# Reading a minibinder's interface with an Rrf2 family regulator

The target was an Rrf2 family transcriptional regulator from Erysipelothrix, or possibly one domain of it: MKLSARTRYGIAAMTYMHINDQELTTLVNIAEHLNISKIYLEQVFSSLKQANLVDAVKGPAGGYYLKSKECNMFNILNALEPSLFEKTPASTDDSIINAALCTHLYTPIDAALRETLKGIKLKEIAELIKNESGDGNMYYI

The starting design was a 68-residue minibinder: GFEEKRRIIESKHPELAKTLFEAYENGDRDGVRRIMSYLLDNPDLDVSDSDLNLFQQVIQEIFDDFDQ

In silico complex, binder last:
Amino acid sequence: MKLSARTRYGIAAMTYMHINDQELTTLVNIAEHLNISKIYLEQVFSSLKQANLVDAVKGPAGGYYLKSKECNMFNILNALEPSLFEKTPASTDDSIINAALCTHLYTPIDAALRETLKGIKLKEIAELIKNESGDGNMYYI
Amino acid sequence: GFEEKRRIIESKHPELAKTLFEAYENGDRDGVRRIMSYLLDNPDLDVSDSDLNLFQQVIQEIFDDFDQ
């Protein structure tokens, strides 16, 4: 499965925001920590904000915050990589083979993908990273 | 600095670089944004992670220059 740069950067940024656990996080801070340019992050965060995954507080003390720390990978991927969930186009041929493939192959695959992603919480990923990093080491860059 | 990164990108990705730097030289902010979106959204892009980082740095510098 190959994900766009927008999706990879969005997941990384949201994971960092969860690990950093500040009330607000600036794009400059995220850019420095993740080595992603601020201009790219502005585009990514526009998408995240449009999807209600983050929101901004304007002004010199402002920044971004996660609207929910309980979001899962389906929420994030549906916002950033919606083509991943496009159904296989229906054939105009009503053959018994195509109907069987829909019922026994395509629908189960789509359902398994959605179920797997809904089971992966952002906070669980963030906690795994914190435990592997020896707690606090990520915060000194 | 910027000129070295430009030369590397022009050498490795001549068609993307041509489009990007023509947009920059014409003051075409929307053209630069279109290249940025292309780089962000294409999962099958034949551009290495290090080259994507180079593009990010160059595009940031272009927008910094536009804002002066």
């Amino acid at each position: 499965m190959k994900l766009s740069a927008r999706t990879r950067y969005g997941i990384a940024a949201m994971t960092y925001m969860h690990i950093n656990d500040q009330e607000l996080t600036t794009l400059v801070n995220i850019a420095e920590h993740l080595n992603i340019s601020k201009i790219y992050l502005e585009q990514v965060f526009s998408s995240l904000k449009q999807a209600n995954l983050v929101d901004a507080v304007k002004g010199p003390a402002g920044g971004y915050y996660l609207k929910s720390k309980e979001c899962n990978m389906f929420n994030i991927l549906n916002a950033l990589e919606p083509s991943l969930f496009e159904k296989t186009p229906a054939s105009t041929d009503d053959s018994i083979i195509n109907a069987a493939l829909c019922t026994h192959l395509y629908t189960p695959i789509d359902a398994a993908l959605r179920e797997t992603l809904k089971g992966i919480k952002l906070k669980e990923i963030a906690e795994l990273i914190k435990n592997e990093s020896g707690d606090g080491n990520m915060y000194y860059i | 600095g910027f000129e070295e990164k430009r030369r590397i990108i022009e050498s490795k990705h001549p068609e993307l670089a041509k489009t990007l730097f023509e947009a920059y030289e014409n003051g075409d902010r929307d053209g630069v944004r279109r290249i940025m979106s292309y780089l962000l959204d294409n999962p099958d892009l034949d551009v290495s992670d290090s080259d994507l980082n180079l593009f990010q740095q160059v595009i940031q510098e272009i927008f910094d220059d536009f804002d002066q």

The site comprised two stretches of the target, Lys2 to Tyr9 and Asn35 to Val44, each part loop and part helix. It offered the positive charges of Lys2, Arg6, Arg8 and Lys38, alongside the packing surfaces of Tyr9, Ile39 and Tyr40. The binder met it with helix 3, helix 4 and the loop between them.

All structures and changes in binding described here were computed, not measured. Each design made one replacement in the best binder so far, called the parent.

## Helix 3 of the binder

M36L replaced the binder's Met36, which lay against the target's Ile39, Tyr40 and Gln43. With this replacement included, the binder was predicted to underperform the parent. No reliable pose emerged, so it is only a guess that branched leucine could not follow methionine's longer, more flexible reach.

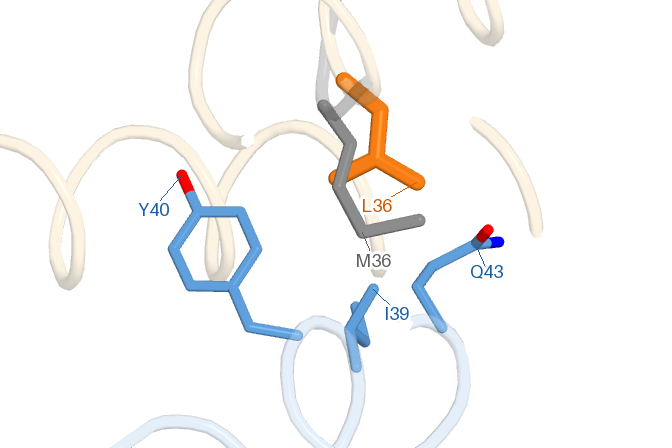
M36L beside target Ile39, Tyr40 and Gln43, with the old side chain gray, the new one orange and the target's residues blue. Each close-up shows one of several predicted models, with close polar atoms joined by dashes; the text follows the consensus of the predictions, so the two can differ.

L40W enlarged the binder's Leu40, which made backbone-to-backbone hydrogen bonds with target Ala5 and Arg6 and nestled among those residues, Tyr9, Tyr40 and Gln43. The replacement weakened predicted binding. The complex could not be modelled with confidence, but tryptophan may have been too bulky for such an enclosed position.

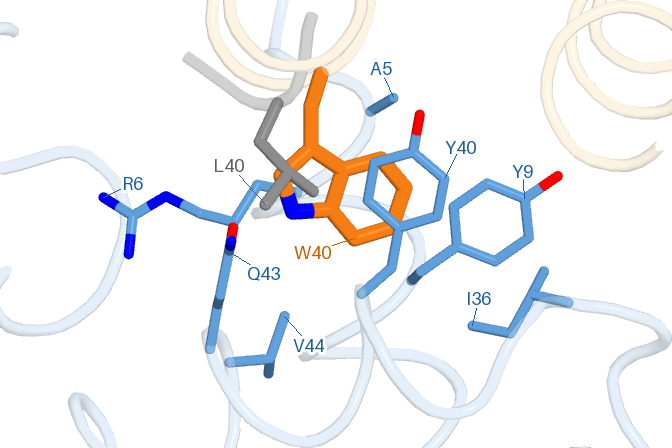
L40W among target Ala5, Arg6, Tyr9, Tyr40 and Gln43.

S37N changed the binder's Ser37, which had no steady partner on the target. Carrying it, the binder was predicted to be stronger than the parent, and this design became the new parent. Asn37 hydrogen-bonded to target Arg6 and Gln43, while binder Asn53 lost its bond to the backbone of target Asn35. The longer amide probably reached polar groups that serine could not.

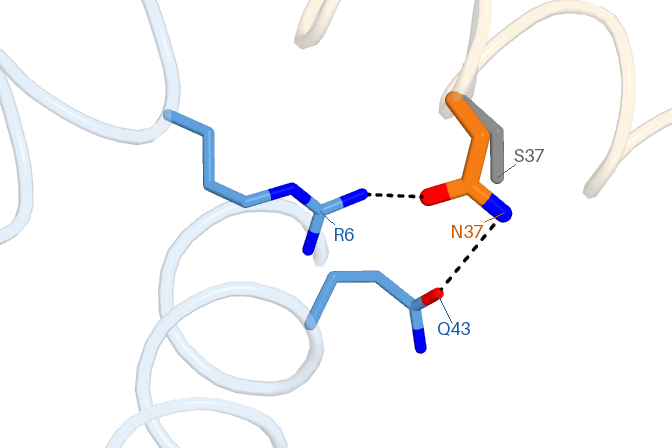
S37N with target Arg6 and Gln43.

## Helix 4 beside the target's Ile39 and Tyr40

F55S removed the ring of binder Phe55, which only grazed target Tyr40. With serine there, the binder was expected to track the parent closely, and the replacement was not kept. Ser55 also grazed that tyrosine, and binder Gln60 lost a bond to the backbone of target Lys38. The ring apparently contributed little.

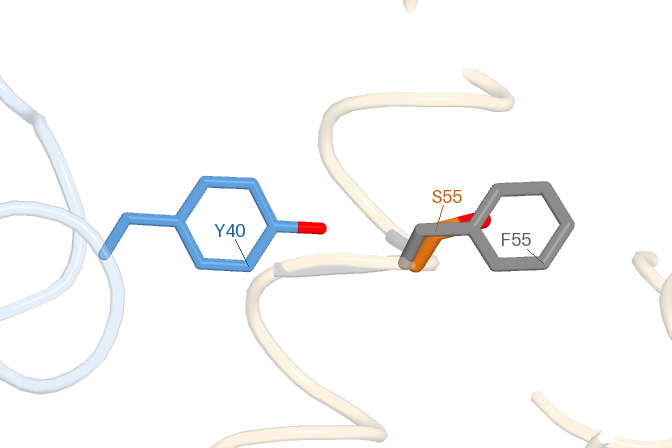
F55S beside target Tyr40.

Q60K replaced binder Gln60, which hydrogen-bonded to the backbone of target Lys38 and Ile39 and rested on Ile39. The lysine greatly weakened predicted binding. There was no trustworthy pose to inspect, though a positive charge close to the target's Lys38 was a plausible cause.

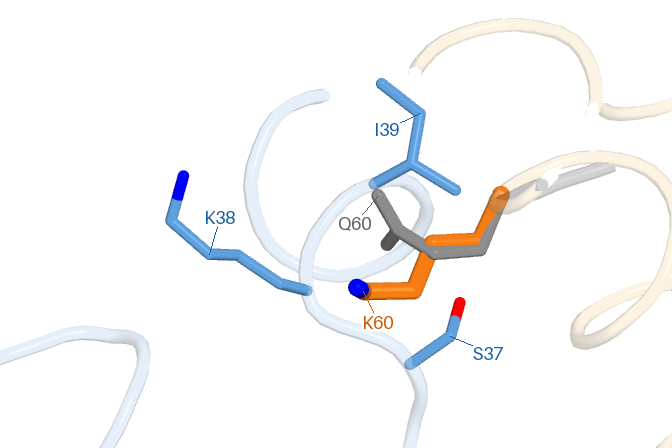
Q60K laid onto the parent's pose, near target Ser37, Lys38 and Ile39.

## Around the target's Arg6

D41Y exchanged binder Asp41, a salt-bridge partner of target Arg6, for tyrosine. The resulting binder was modelled as weaker than the parent. Tyr41 leaned on that arginine and hydrogen-bonded to target Gln43, but the bonds from binder Asn37 to target Arg6 and from binder Gln56 to target Tyr9 disappeared. The new contacts probably did not repay the loss of the charge pair and these bonds.

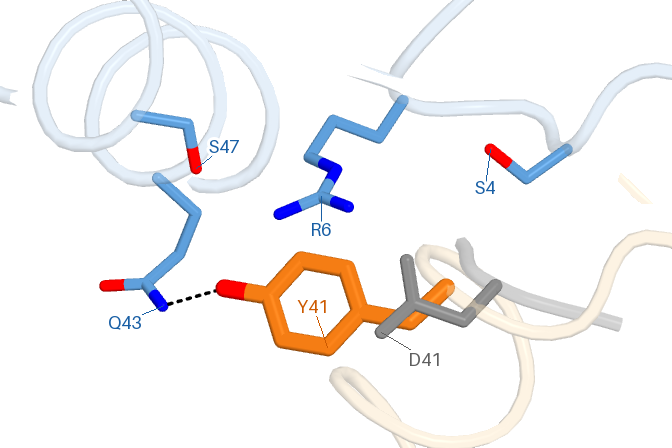
D41Y with target Ser4, Arg6, Gln43 and Ser47.

L40Q put a polar amide in place of binder Leu40, amid target Ala5, Arg6, Tyr9, Tyr40 and Gln43. With it included, the binder was predicted to fall far below the parent. No dependable pose was found. Burying an amide costs it its bonds to water, and this pocket may have offered too little in return.

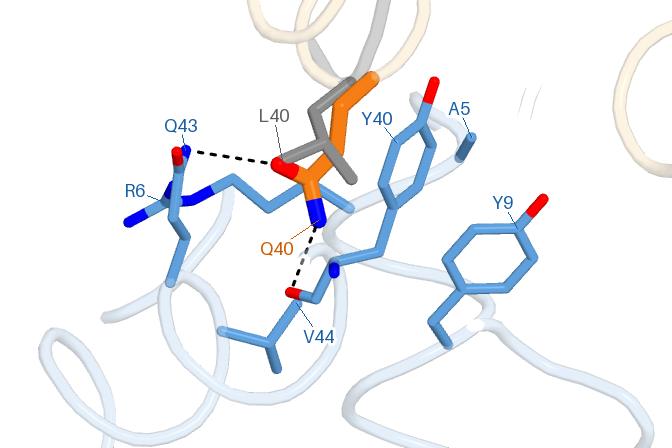
L40Q among target Ala5, Arg6, Tyr9, Tyr40 and Gln43.

L40M swapped the same enclosed leucine for another nonpolar residue. This left predicted binding about as it was, and leucine stayed. Met40 kept the backbone bonds and the packing against target Arg6, Tyr40 and Gln43, though not against Ala5 or Tyr9. Similar size and greasiness seemed to suffice.

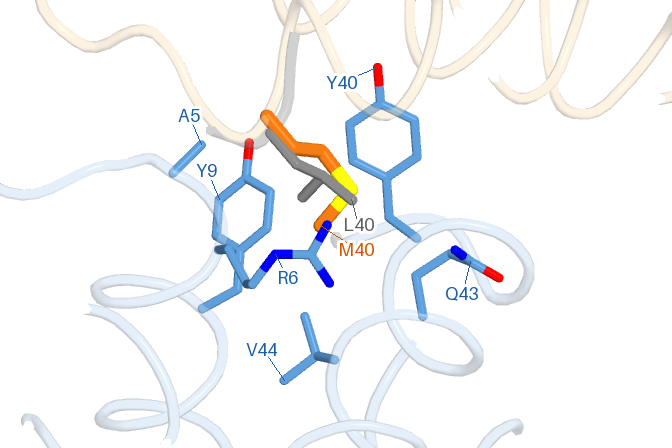
L40M among target Ala5, Arg6, Tyr9, Tyr40 and Gln43.

## The middle of helix 4 and the connecting loop

Q56G removed the side chain of binder Gln56, which lay against target Ser37 and Tyr40 and hydrogen-bonded to Tyr9 and the Ser37 backbone. Carrying glycine, the binder was predicted to be far stronger, and it became the parent, with S37N retained.

The backbones of binder Gly56 and Leu52 now hydrogen-bonded to target Tyr40, and binder Asn53 gained bonds to target Asn35 and Ser37. In exchange, binder Ile59 left target Tyr40, and binder Gln60 lost its bonds to the target backbone. Removing the side chain probably let helix 4 settle closer, suggesting that even a well-connected residue can be in the way.

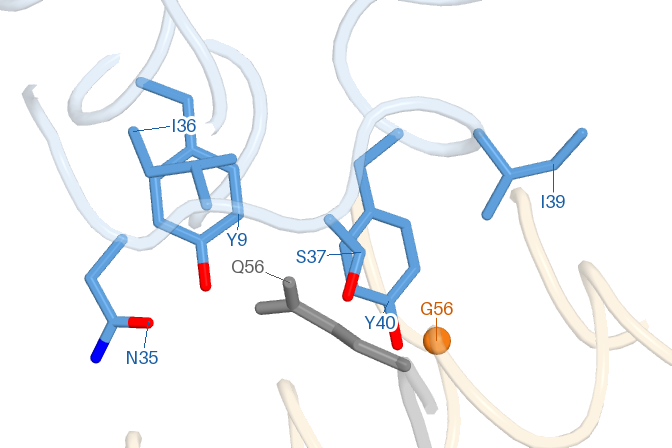
Q56G with target Tyr9, Asn35, Ser37 and Tyr40.

D44Q neutralized Asp44 in the binder's loop, which formed a salt bridge with target Lys2. With this change, the binder was expected to stay level with the parent, which was retained. Gln44 found no lasting partner, while binder Pro43 gained contact with target Leu3 and Ser4. The bridge may have been worth little, or the added packing may have offset its loss.

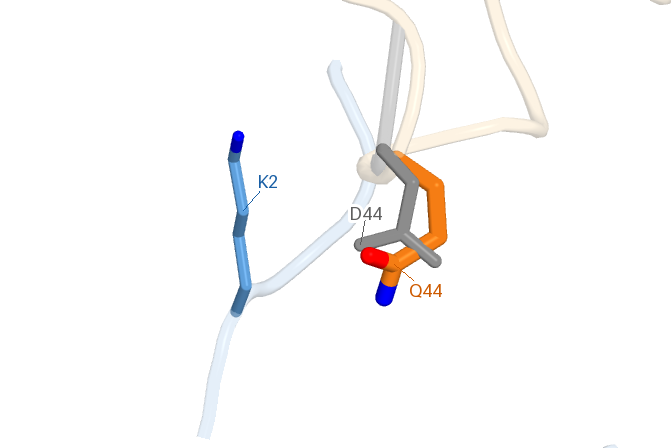
D44Q beside target Lys2.

G56M added a long side chain to binder Gly56, whose backbone bonded to target Tyr40. The replacement sharply weakened computed binding. Met56 pressed on that tyrosine instead of hydrogen-bonding to it, and the backbone of binder Asn53 lost its bond to target Ser37. Like glutamine, methionine probably held the helix away, implicating bulk more than polarity.

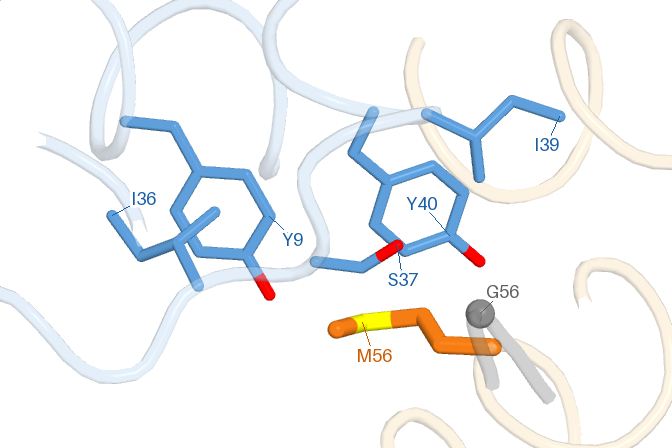
G56M with target Tyr9, Ile36, Ser37 and Tyr40.

## Along the target helix bearing Ile39 and Gln43

L40E introduced a negative charge where binder Leu40 sat among target Ala5, Arg6, Tyr9, Tyr40 and Gln43. Carrying it, the binder was predicted to be much weaker than the parent. Glu40 preserved the backbone bonds but lost packing against target Ala5 and Tyr9 and formed no salt bridge with Arg6. As with glutamine, burying a polar group was the likely cost.

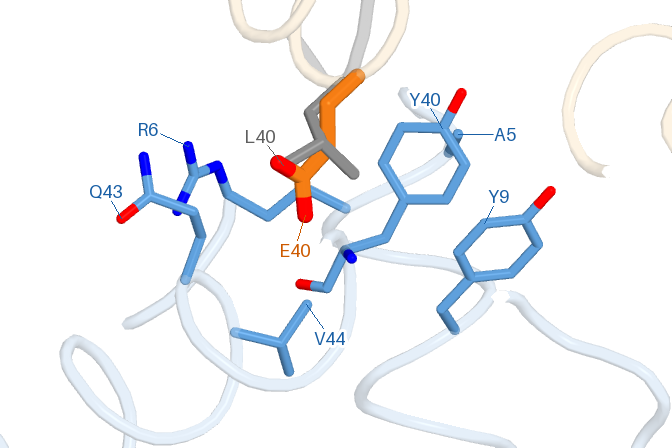
L40E among target Ala5, Arg6, Tyr9, Tyr40 and Gln43.

R33H changed binder Arg33, which made no persistent contact with the target. With histidine included, predicted binding stayed close to the parent's, and the replacement was set aside. His33 hydrogen-bonded to target Gln43, perhaps merely replacing an equally good bond to water.

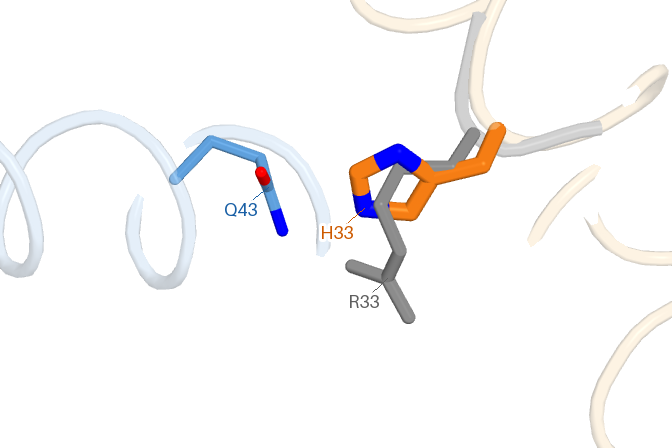
R33H beside target Gln43.

Q60M replaced binder Gln60, which in this parent simply rested on target Ile39. It left modelled binding essentially unchanged and was not adopted. Met60 only brushed target Ser37 and Ile39, and binder Asn53 lost its backbone bond to target Ser37. Tolerance of a neutral chain fitted the idea that lysine's charge had been the problem, although the two were tested in different parents.

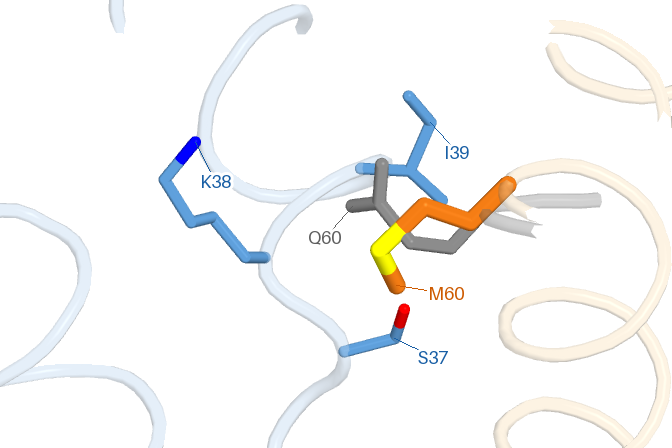
Q60M near target Ser37, Lys38 and Ile39.

L40W was tried again, now in the parent carrying Asn37 and Gly56, where Leu40 held its original contacts. This binder was predicted to be far weaker than the parent. Trp40 kept the backbone bonds, reached target Ile36 and Val44, and bonded to the backbone of target Tyr40. However, it left target Gln43, binder Asn37 lost target Arg6, and binder Asp44 lost target Lys2. The large ring probably gained its contacts by disturbing the surrounding fit.

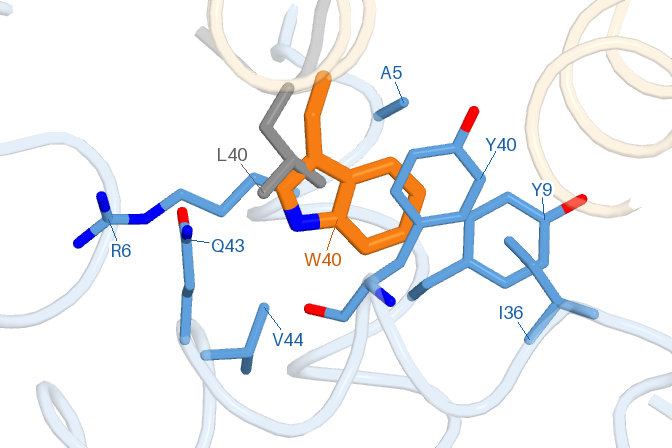
L40W among target Ala5, Arg6, Tyr9, Ile36, Tyr40 and Val44.

## The flank and ends of helix 4

F55R placed arginine at binder Phe55, which lightly touched target Tyr40. With it present, the binder was expected to underperform the parent. Arg55 touched the tyrosine just as lightly, and binder Leu52 gained packing against target Tyr9 and Tyr40, so the contacts did not explain the decline. Since serine had been tolerated, repulsion from this positively charged site was one possibility.

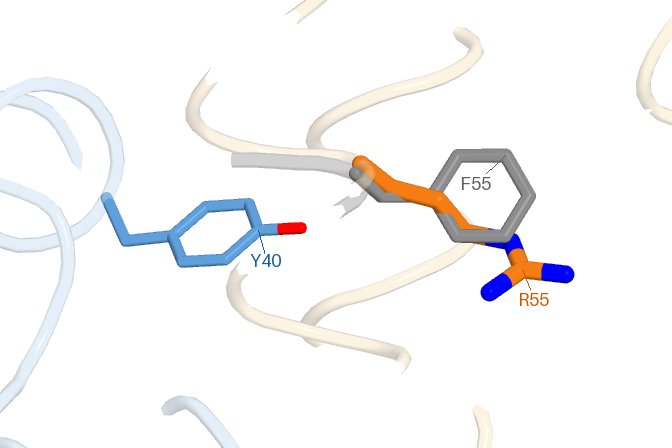
F55R beside target Tyr40.

D49Q removed the charge of binder Asp49, which paired with target Arg8. The replacement left predicted binding much as it was and was not carried forward. Gln49 lay against target Tyr9 and hydrogen-bonded to it, perhaps compensating for the missing salt bridge.

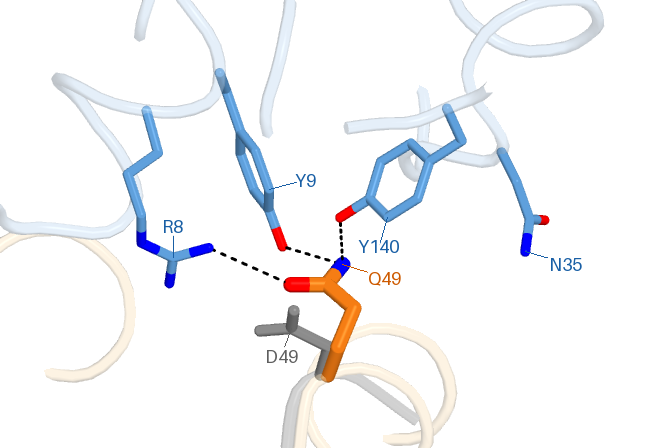
D49Q with target Arg8, Tyr9, Asn35 and Tyr140.

F63Y added a hydroxyl to binder Phe63, whose ring sat against target Ile39. Carrying it, the binder was predicted to be little different from the parent, so phenylalanine stayed. Tyr63 made the same contact, suggesting that the hydroxyl had nothing to add.

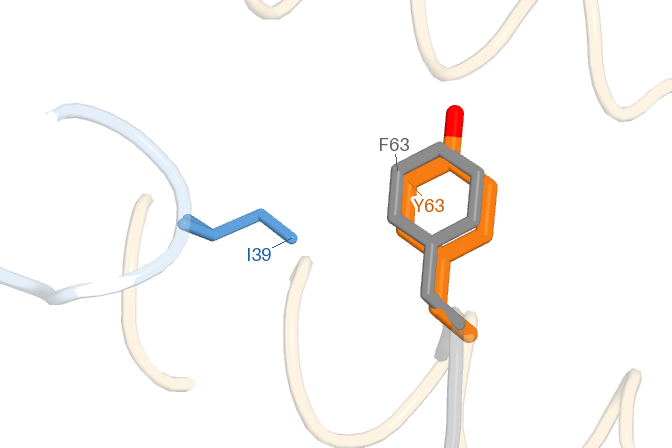
F63Y beside target Ile39.

D49E lengthened binder Asp49, the partner of target Arg8, while keeping its charge. With glutamate included, the binder was expected to track the parent closely, and the parent stood. Glu49 kept the salt bridge and added packing and a hydrogen bond with target Tyr9. The cost of ordering a more flexible side chain may have cancelled those gains.

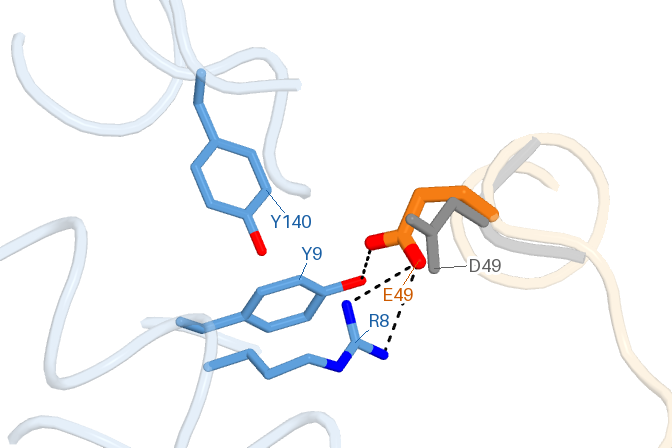
D49E with target Arg8, Tyr9 and Tyr140.

## The whole interface

The best design combined S37N and Q56G: GFEEKRRIIESKHPELAKTLFEAYENGDRDGVRRIMNYLLDNPDLDVSDSDLNLFGQVIQEIFDDFDQ

It was predicted to bind far better than the starting design, and its interface was modelled with confidence.

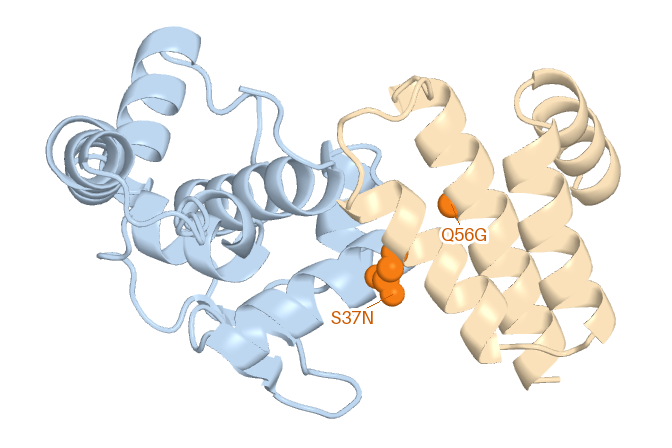
The final complex, with the target pale blue, the binder pale orange and the replacements S37N and Q56G marked as orange spheres.

The predictions favored a binder anchored by a medium-sized nonpolar residue at position 40, leucine or methionine, with glycine at 56 so that the backbone of helix 4 could meet target Tyr40. Around these they favored methionine at binder position 36, and asparagine at 37 and aspartate at 41 to engage target Arg6. Binder positions 33, 44, 49 and 63 accepted the replacements tried, but added contacts there brought no clear gain.

The choices to avoid in the binder, as far as the predictions went, were polar, charged or very large side chains at 40, long ones at 56, leucine at 36, tyrosine at 41, and positive charge at 55 or 60.